Side-chain replacements in a nanobody against a Chloroflexota response regulator

The nanobody covers a patch of helix and adjoining loops on a response regulator transcription factor from a Chloroflexota bacterium. This surface mixes leucine, phenylalanine, methionine and valine side chains with aspartates and a lysine. All structures and binding effects described here come from computer prediction, not measurement.

The target sequence, possibly one domain of the protein: MGRVKDHHAAVRSRAGPVRVLIVEDVADLRDFYAILLREEGYECACATDGSDALRWLSWDPDVILLDLMMPVMDGYEFYARFRDLPGEHPPVIVVSAVAPRRTELPGVHATLPKPFEFTQLLHRVAAATHAAAAS

The starting nanobody: QVQLVESGGGLVQPGGSLRLSCAASGITGRVLITGWYRQAPGKQRELVARSTSDGSTKYADSVKGRFTISRDNDKSTVYLQMNSLKPEDTAVYYCNIEWLRSGSSILYTSWGQGTQVTVSS

This is the structural model for those sequences.
Amino acid sequence: MGRVKDHHAAVRSRAGPVRVLIVEDVADLRDFYAILLREEGYECACATDGSDALRWLSWDPDVILLDLMMPVMDGYEFYARFRDLPGEHPPVIVVSAVAPRRTELPGVHATLPKPFEFTQLLHRVAAATHAAAAS
Amino acid sequence: QVQLVESGGGLVQPGGSLRLSCAASGITGRVLITGWYRQAPGKQRELVARSTSDGSTKYADSVKGRFTISRDNDKSTVYLQMNSLKPEDTAVYYCNIEWLRSGSSILYTSWGQGTQVTVSS
């Protein structure tokens, strides 16, 4: 009874913890997210603006947590460029104080309006990475 | 209980100036982000200016060079200096803060009630 019954398959998911790219320009807020997500077993990398986030895509994140309002390159500009990249696109969860302009975020996995409890963020990250693993 | 009260709005001619103020009270933690948003009738609320605790700022393209966000640390007051005002700046302006209470797993956002700015000849 040890045989694997999984008929999906040819490409295995990367071993190890789920990788969350946190895109946030405010250091205290990056630390808030990273500490709490790492306590839940996620591996985290932090990008300080949209340009930095584009560079971090080579780290192969499983999910991106995106703030929209950043200096240098904001989250809307990052997302537009991200969508235009070839290959697979990890799911993006947007955090926002106001409803984002939907015409600028087509296909985003979820939006999490502020204020929110961290358990709401965890549920969104888990759902996004489950959906990504299934695809 | 956190309260944000905006003042300084009003009617002004094109090319004029206004200074909006936002008085904050009841904050029981660390303020990470302060900002001004605006909403014209029939439109979504949009960012005008924001400032972070480390001094970085962001402005909407439509207001760059004309508006300045600033802060009076002694008075817990956030300002928006609005110069060279245009009719398209007409809106209700809202103050916003994002903050963390010590020991909390909640990222808070607080909003003021808004102040009307009308730019009309």
């Amino acid at each position: 009874m040890g045989r694997v019954k999984d008929h999906h398959a040819a490409v295995r998911s990367r071993a190890g913890p789920v990788r969350v790219l946190i895109v946030e320009d405010v250091a205290d807020l990056r630390d808030f997210y990273a500490i709490l997500l790492r306590e839940e077993g996620y591996e985290c990398a932090c990008a300080t603006d949209g340009s930095d986030a584009l560079r971090w895509l080579s780290w192969d994140p499983d999910v991106i947590l995106l703030d929209l309002m950043m200096p240098v390159m904001d989250g809307y500009e990052f997302y537009a460029r991200f969508r235009d990249l070839p290959g697979e696109h990890p799911p993006v969860i947007v955090v926002s104080a106001v409803a984002p302009r939907r015409t600028e975020l087509p296909g985003v996995h979820a939006t999490l309006p502020k204020p929110f409890e961290f358990t709401q963020l965890l549920h969104r990250v888990a759902a996004a990475t489950h959906a990504a693993a299934a695809s | 209980q956190v309260q944000l009260v905006e003042s300084g709005g009003g009617l002004v001619q094109p090319g004029g100036s206004l200074r909006l103020s936002c008085a904050a009270s009841g904050i029981t933690g660390r303020v990470l982000i302060t900002g001004w948003y605006r909403q014209a009738p029939g439109k979504q609320r949009e960012l005008v200016a924001r400032s972070t605790s480390d001094g970085s700022t962001k402005y909407a393209d439509s207001v760059k060079g004309r508006f300045t966000i600033s802060r009076d640390n002694d008075k817990s007051t956030v300002y928006l200096q609005m110069n060279s005002l245009k009719p398209e700046d007409t809106a209700v302006y809202y103050c916003n803060i994002e903050w963390l209470r010590s020991g909390s797993s909640i990222l808070y956002t607080s909003w003021g009630q808004g102040t009307q700015v009308t730019v009309s000849s």

Numbering is sequential along each chain, not by an antibody scheme. At the start, the binder's CDR1 lies by target Val26, Asp28 and Leu29, and CDR2 by Asp25, Asp67, Met69 and Met70. CDR3 runs along target residues Lys114 to Phe118, while the framework touches Met69, Ala97 and Val98. Each round makes its replacements in the working design, the best so far, and is compared with it.

The first round changes threonine 109 to glutamate in CDR3, where the threonine rests against the target's Lys114. Predicted affinity falls steeply, and the complex can no longer be modelled with confidence. A salt bridge might seem available, but that lysine already pairs with the binder's Glu98, and a longer, charged side chain may not fit beside them. Thr109 stays.

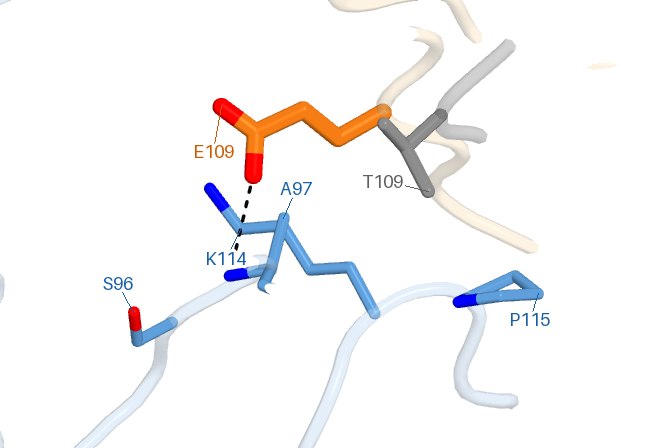
Threonine 109 to glutamate near target Lys114 and Pro115, with the old side chain gray, the new one orange and target residues blue. Each close-up shows one of several predicted models, with close polar atoms joined by dashes; only those that persist from model to model count as bonds in the text.

Round two combines lysine 58 to leucine with serine 105 to asparagine. The lysine, in CDR2, lies on target Met70, and the serine, in CDR3, forms a backbone-to-backbone hydrogen bond with target Phe118. The pair is predicted to strengthen binding and enters the working design. Leu58 touches both Met70 and Pro71, a nonpolar spot that plausibly suits leucine. Asn105 keeps the backbone bond and also reaches target Leu36. Either replacement, or both, could account for the gain.

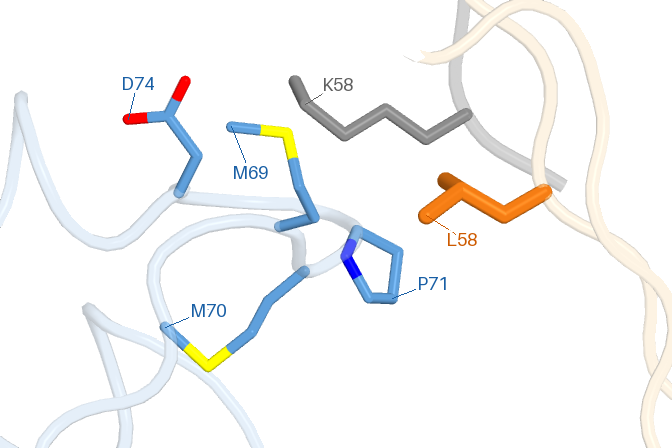
Lysine 58 to leucine beside target Met69, Met70, Pro71 and Asp74.

Next comes arginine 50 to histidine. This CDR2 arginine makes a salt bridge with target Asp25 and a hydrogen bond to the backbone of target Met69. The variant is expected to be a weaker binder, so Arg50 is retained. Histidine only grazes those residues, probably because it is shorter and mostly uncharged.

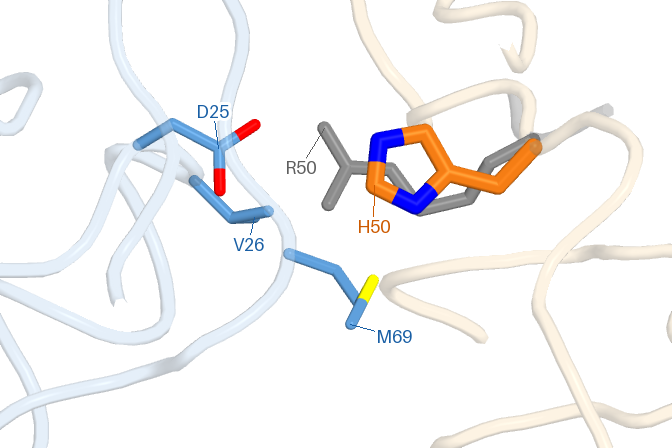
Arginine 50 to histidine near target Asp25, Val26 and Met69.

Round four changes leucine 100 to proline, at a CDR3 position that leans on target Phe32. The design is predicted to bind much more weakly and is set aside. Proline still touches Phe32, but the binder's Ile106 loses target Glu117 while its Thr109 picks up target Pro115. These shifts suggest that proline, with its restricted backbone and missing amide hydrogen, distorts the loop.

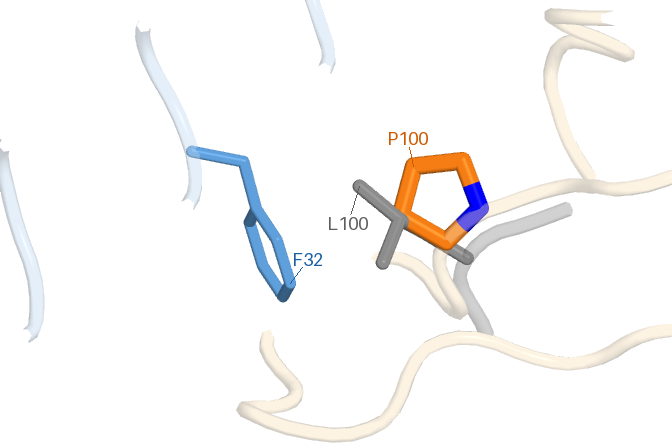
Leucine 100 to proline beside target Phe32.

In round five the replacement is leucine 58 to isoleucine, where the leucine covers target Met70 and Pro71. Predicted affinity is essentially unchanged, and leucine remains. Isoleucine covers the same residues, and the binder's Arg50 now lies against target Met69. The spot seems to accept either branching pattern in an aliphatic side chain of this size.

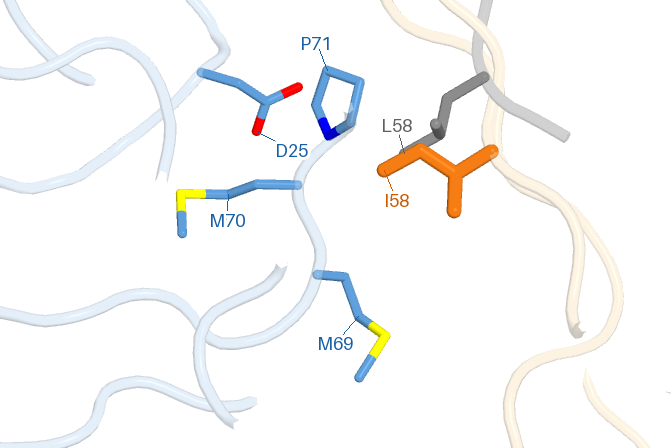
Leucine 58 to isoleucine with target Asp25, Met69, Met70 and Pro71.

Round six pairs leucine 58 to phenylalanine with asparagine 105 to serine. Beforehand, Leu58 touches target Met70 and Pro71, and Asn105 touches target Leu36 and bonds to the Phe118 backbone. The combination underperforms in silico and is dropped. Phe58 keeps Pro71 but loses Met70, Ser105 only brushes Phe32, Leu36 and Phe118, and the binder's Thr109 gains target Pro115. Both replaced sites lose contact, so this round cannot apportion the cost.

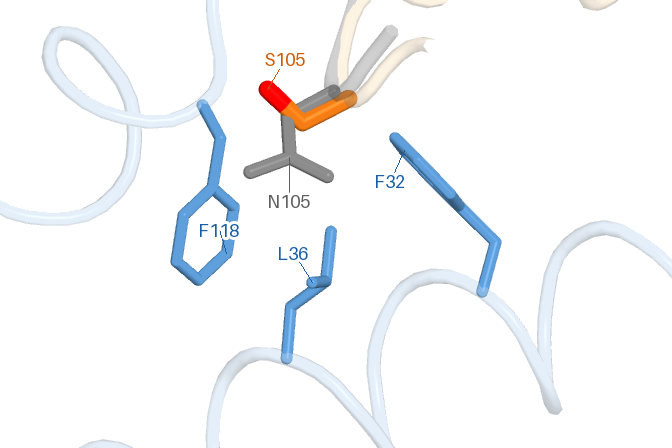
Asparagine 105 to serine near target Phe32, Leu36 and Phe118.

The seventh round takes tyrosine 108 to glycine, removing a CDR3 side chain that only skims target Pro115. The variant performs about equally in silico and is not adopted. Glycine has no lasting target contact, while the binder's Thr109 gains Pro115 and its Ile106 loses Glu117. The aromatic ring apparently contributes little.

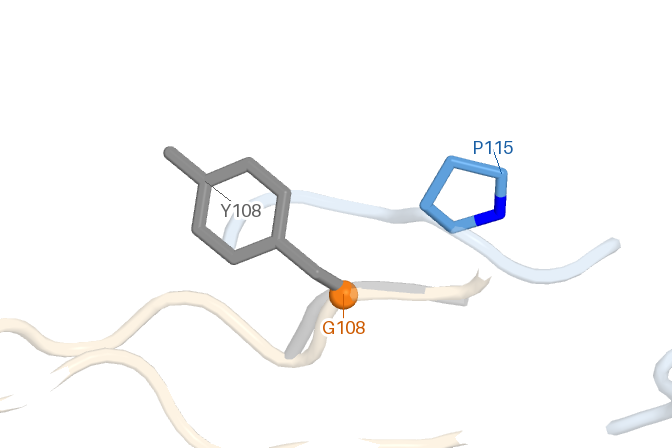
Tyrosine 108 to glycine near target Pro115.

Round eight changes threonine 109 to serine, again at the residue resting on target Lys114. Predicted affinity rises, and Ser109 joins the working design. Serine touches the same lysine, so the contacts alone do not explain the gain. Together with the glutamate result, it suggests a tight space where even threonine's methyl group is a burden.

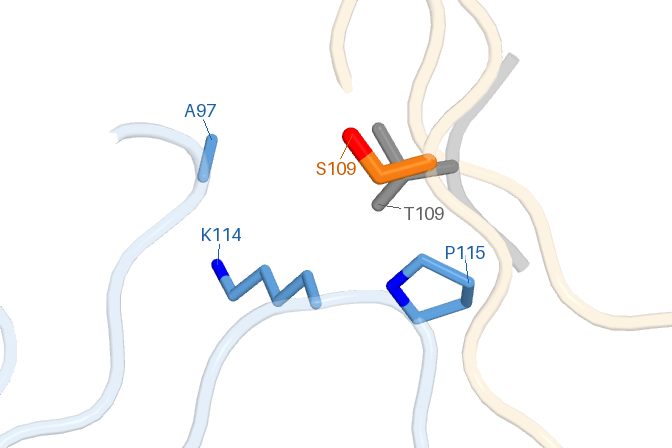
Threonine 109 to serine near target Ala97, Lys114 and Pro115.

Round nine makes two replacements, leucine 58 to lysine and leucine 107 to arginine. Leu58 now lies across target Met69, Met70 and Pro71. Leu107, in CDR3, nestles against target Leu29, Lys114 and Phe116, and its backbone hydrogen-bonds to that of Phe116. The pair is predicted to weaken binding sharply and is discarded. No reliable model of the complex emerges. Since the starting design accommodates Lys58, suspicion falls on the arginine, whose charge would sit among nonpolar groups and beside a lysine, though it is not tested alone.

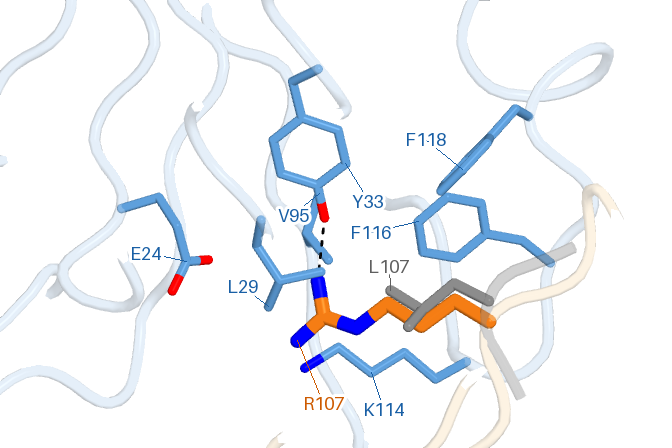
Leucine 107 to arginine among target residues including Leu29, Tyr33, Lys114 and Phe116.

The tenth round tries leucine 58 to phenylalanine by itself, over target Met69, Met70 and Pro71. The result is predicted to bind more weakly, and Leu58 is kept. The ring holds no consistent target contact, probably because it is too bulky or rigid to settle where leucine and isoleucine do. This replacement could therefore explain at least part of the loss in round six.

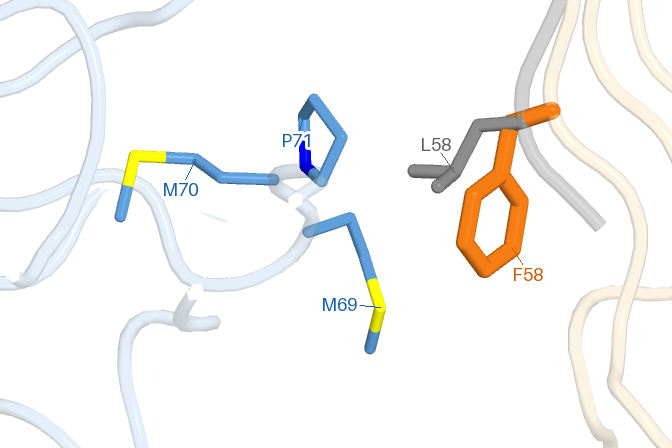
Leucine 58 to phenylalanine near target Met69, Met70 and Pro71.

Round eleven joins arginine 30 to tyrosine with leucine 107 to phenylalanine. Arg30, in CDR1, forms a salt bridge with target Asp28, and Leu107 sits against target Leu29, Lys114 and Phe116. This variant is expected to be a far weaker binder and goes no further. Tyr30 touches Asp28 and hydrogen-bonds to it, Phe107 keeps all of leucine's contacts, and the framework's Arg45 loses target Val98. The lost charge pair, crowding by the larger ring at 107, or both may be responsible.

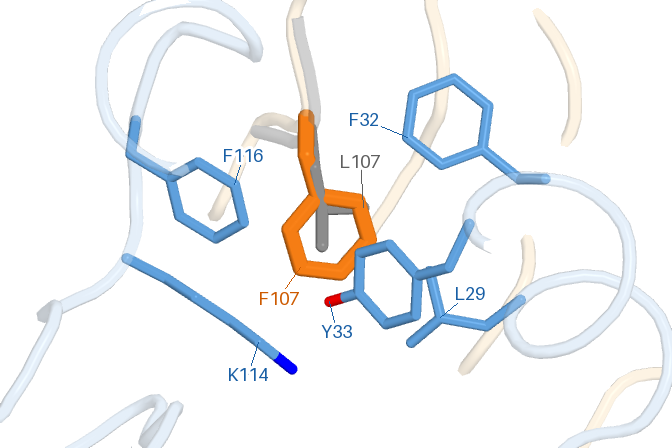
Leucine 107 to phenylalanine among target Leu29, Phe32, Tyr33, Lys114 and Phe116.

In round twelve, leucine 107 to lysine is the only replacement, at the same site between target Leu29, Lys114 and Phe116. Predicted affinity falls a long way, so leucine stays. The model gives no dependable binding arrangement. Burying a positive charge next to Lys114 is the likely cost, which strengthens the suspicion about arginine in round nine.

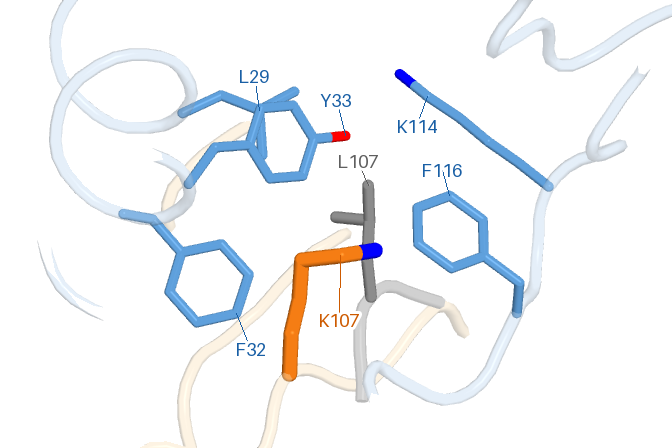
Leucine 107 to lysine among target Leu29, Phe32, Tyr33, Lys114 and Phe116.

Round thirteen changes leucine 100 to phenylalanine, where the leucine meets target Phe32. Binding is predicted to stay about the same, and the working design keeps Leu100. The ring touches both Phe32 and Phe118, but the binder's Arg45, Leu58 and Asn105 lose target Val98, Met69 and Leu36, respectively. The local gain may be offset by those losses.

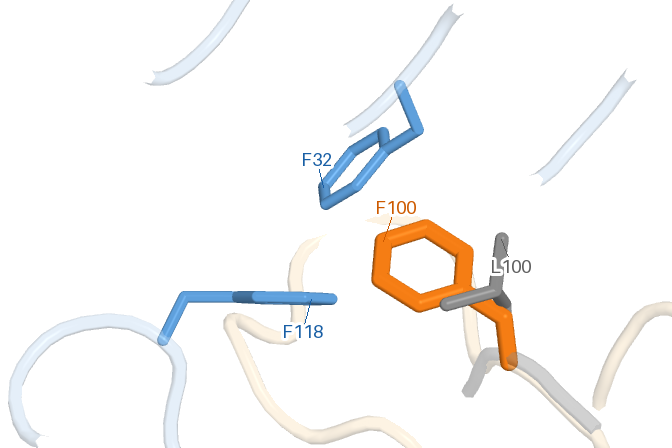
Leucine 100 to phenylalanine beside target Phe32 and Phe118.

Round fourteen takes tyrosine 108 to glutamate, at the position in glancing contact with target Pro115. It outperforms the working design in silico and is carried forward. Glutamate likewise only skims Pro115, leaving the gain unexplained by contacts. Because glycine here made little difference, the benefit probably comes from something glutamate adds, perhaps its charge, and not simply from removing the ring.

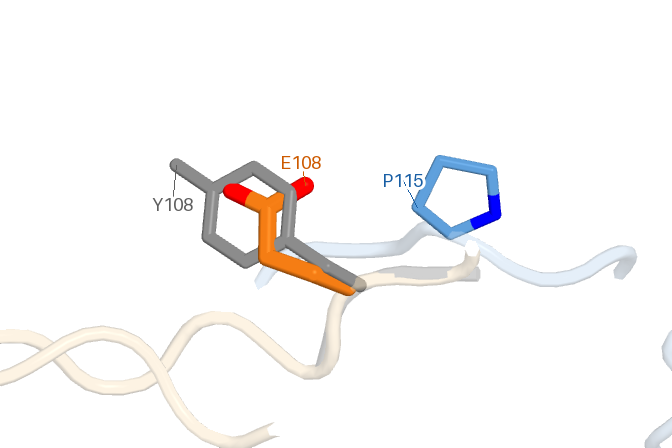
Tyrosine 108 to glutamate near target Pro115.

Round fifteen changes serine 102 to arginine, at a CDR3 position with no persistent target contact. Predicted affinity holds level, and Ser102 remains. Arginine finds no steady partner either, which suggests that this side chain faces solvent.

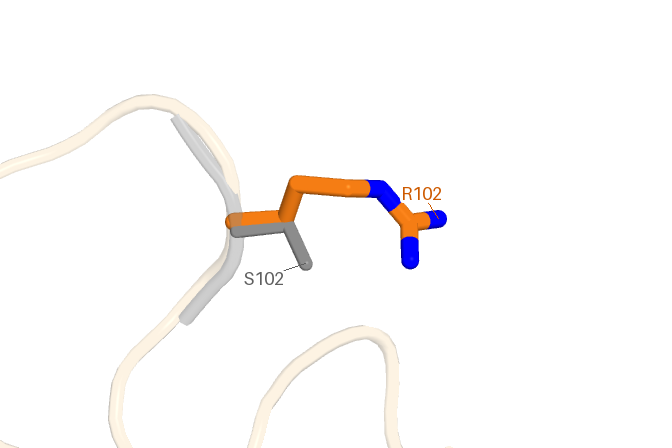
Serine 102 to arginine, with no target residue close enough to be drawn.

The best design overall is the one from round fourteen, carrying lysine 58 to leucine, serine 105 to asparagine, tyrosine 108 to glutamate and threonine 109 to serine. It is predicted to bind much more tightly than the starting nanobody, and its interface is modelled with confidence.

Its sequence: QVQLVESGGGLVQPGGSLRLSCAASGITGRVLITGWYRQAPGKQRELVARSTSDGSTLYADSVKGRFTISRDNDKSTVYLQMNSLKPEDTAVYYCNIEWLRSGSNILESSWGQGTQVTVSS

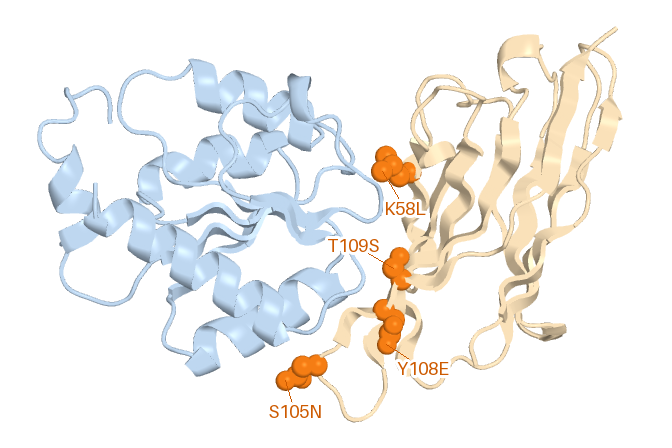
The whole final complex, with the target pale blue, the binder pale orange and the side chains that differ from the start as orange spheres.

Against this target, the predictions favor a CDR3 that hydrogen-bonds, backbone to backbone, with target Phe116 and Phe118 and places leucine at binder position 107 against Leu29, Lys114 and Phe116. They disfavor a positive charge there, and phenylalanine is doubtful, having been tried only alongside another replacement. At binder position 109, next to target Lys114, they favor a small serine and strongly disfavor glutamate, although glutamate is the preferred residue at the peripheral position 108. Binder position 100 takes leucine or phenylalanine against target Phe32, but proline is best avoided. Asn105 beside target Leu36 is supported only in paired replacements.

Outside CDR3, the predictions favor leucine or isoleucine over phenylalanine at binder position 58, on target Met70 and Pro71, and arginine over histidine at 50, where it reaches target Asp25. The salt bridges from binder Arg30 to target Asp28 and from binder Glu98 to target Lys114 persist in the final model, as does the framework's cover of target Met69, Ala97 and Val98. None of these is tested in isolation, so keeping them is the cautious choice.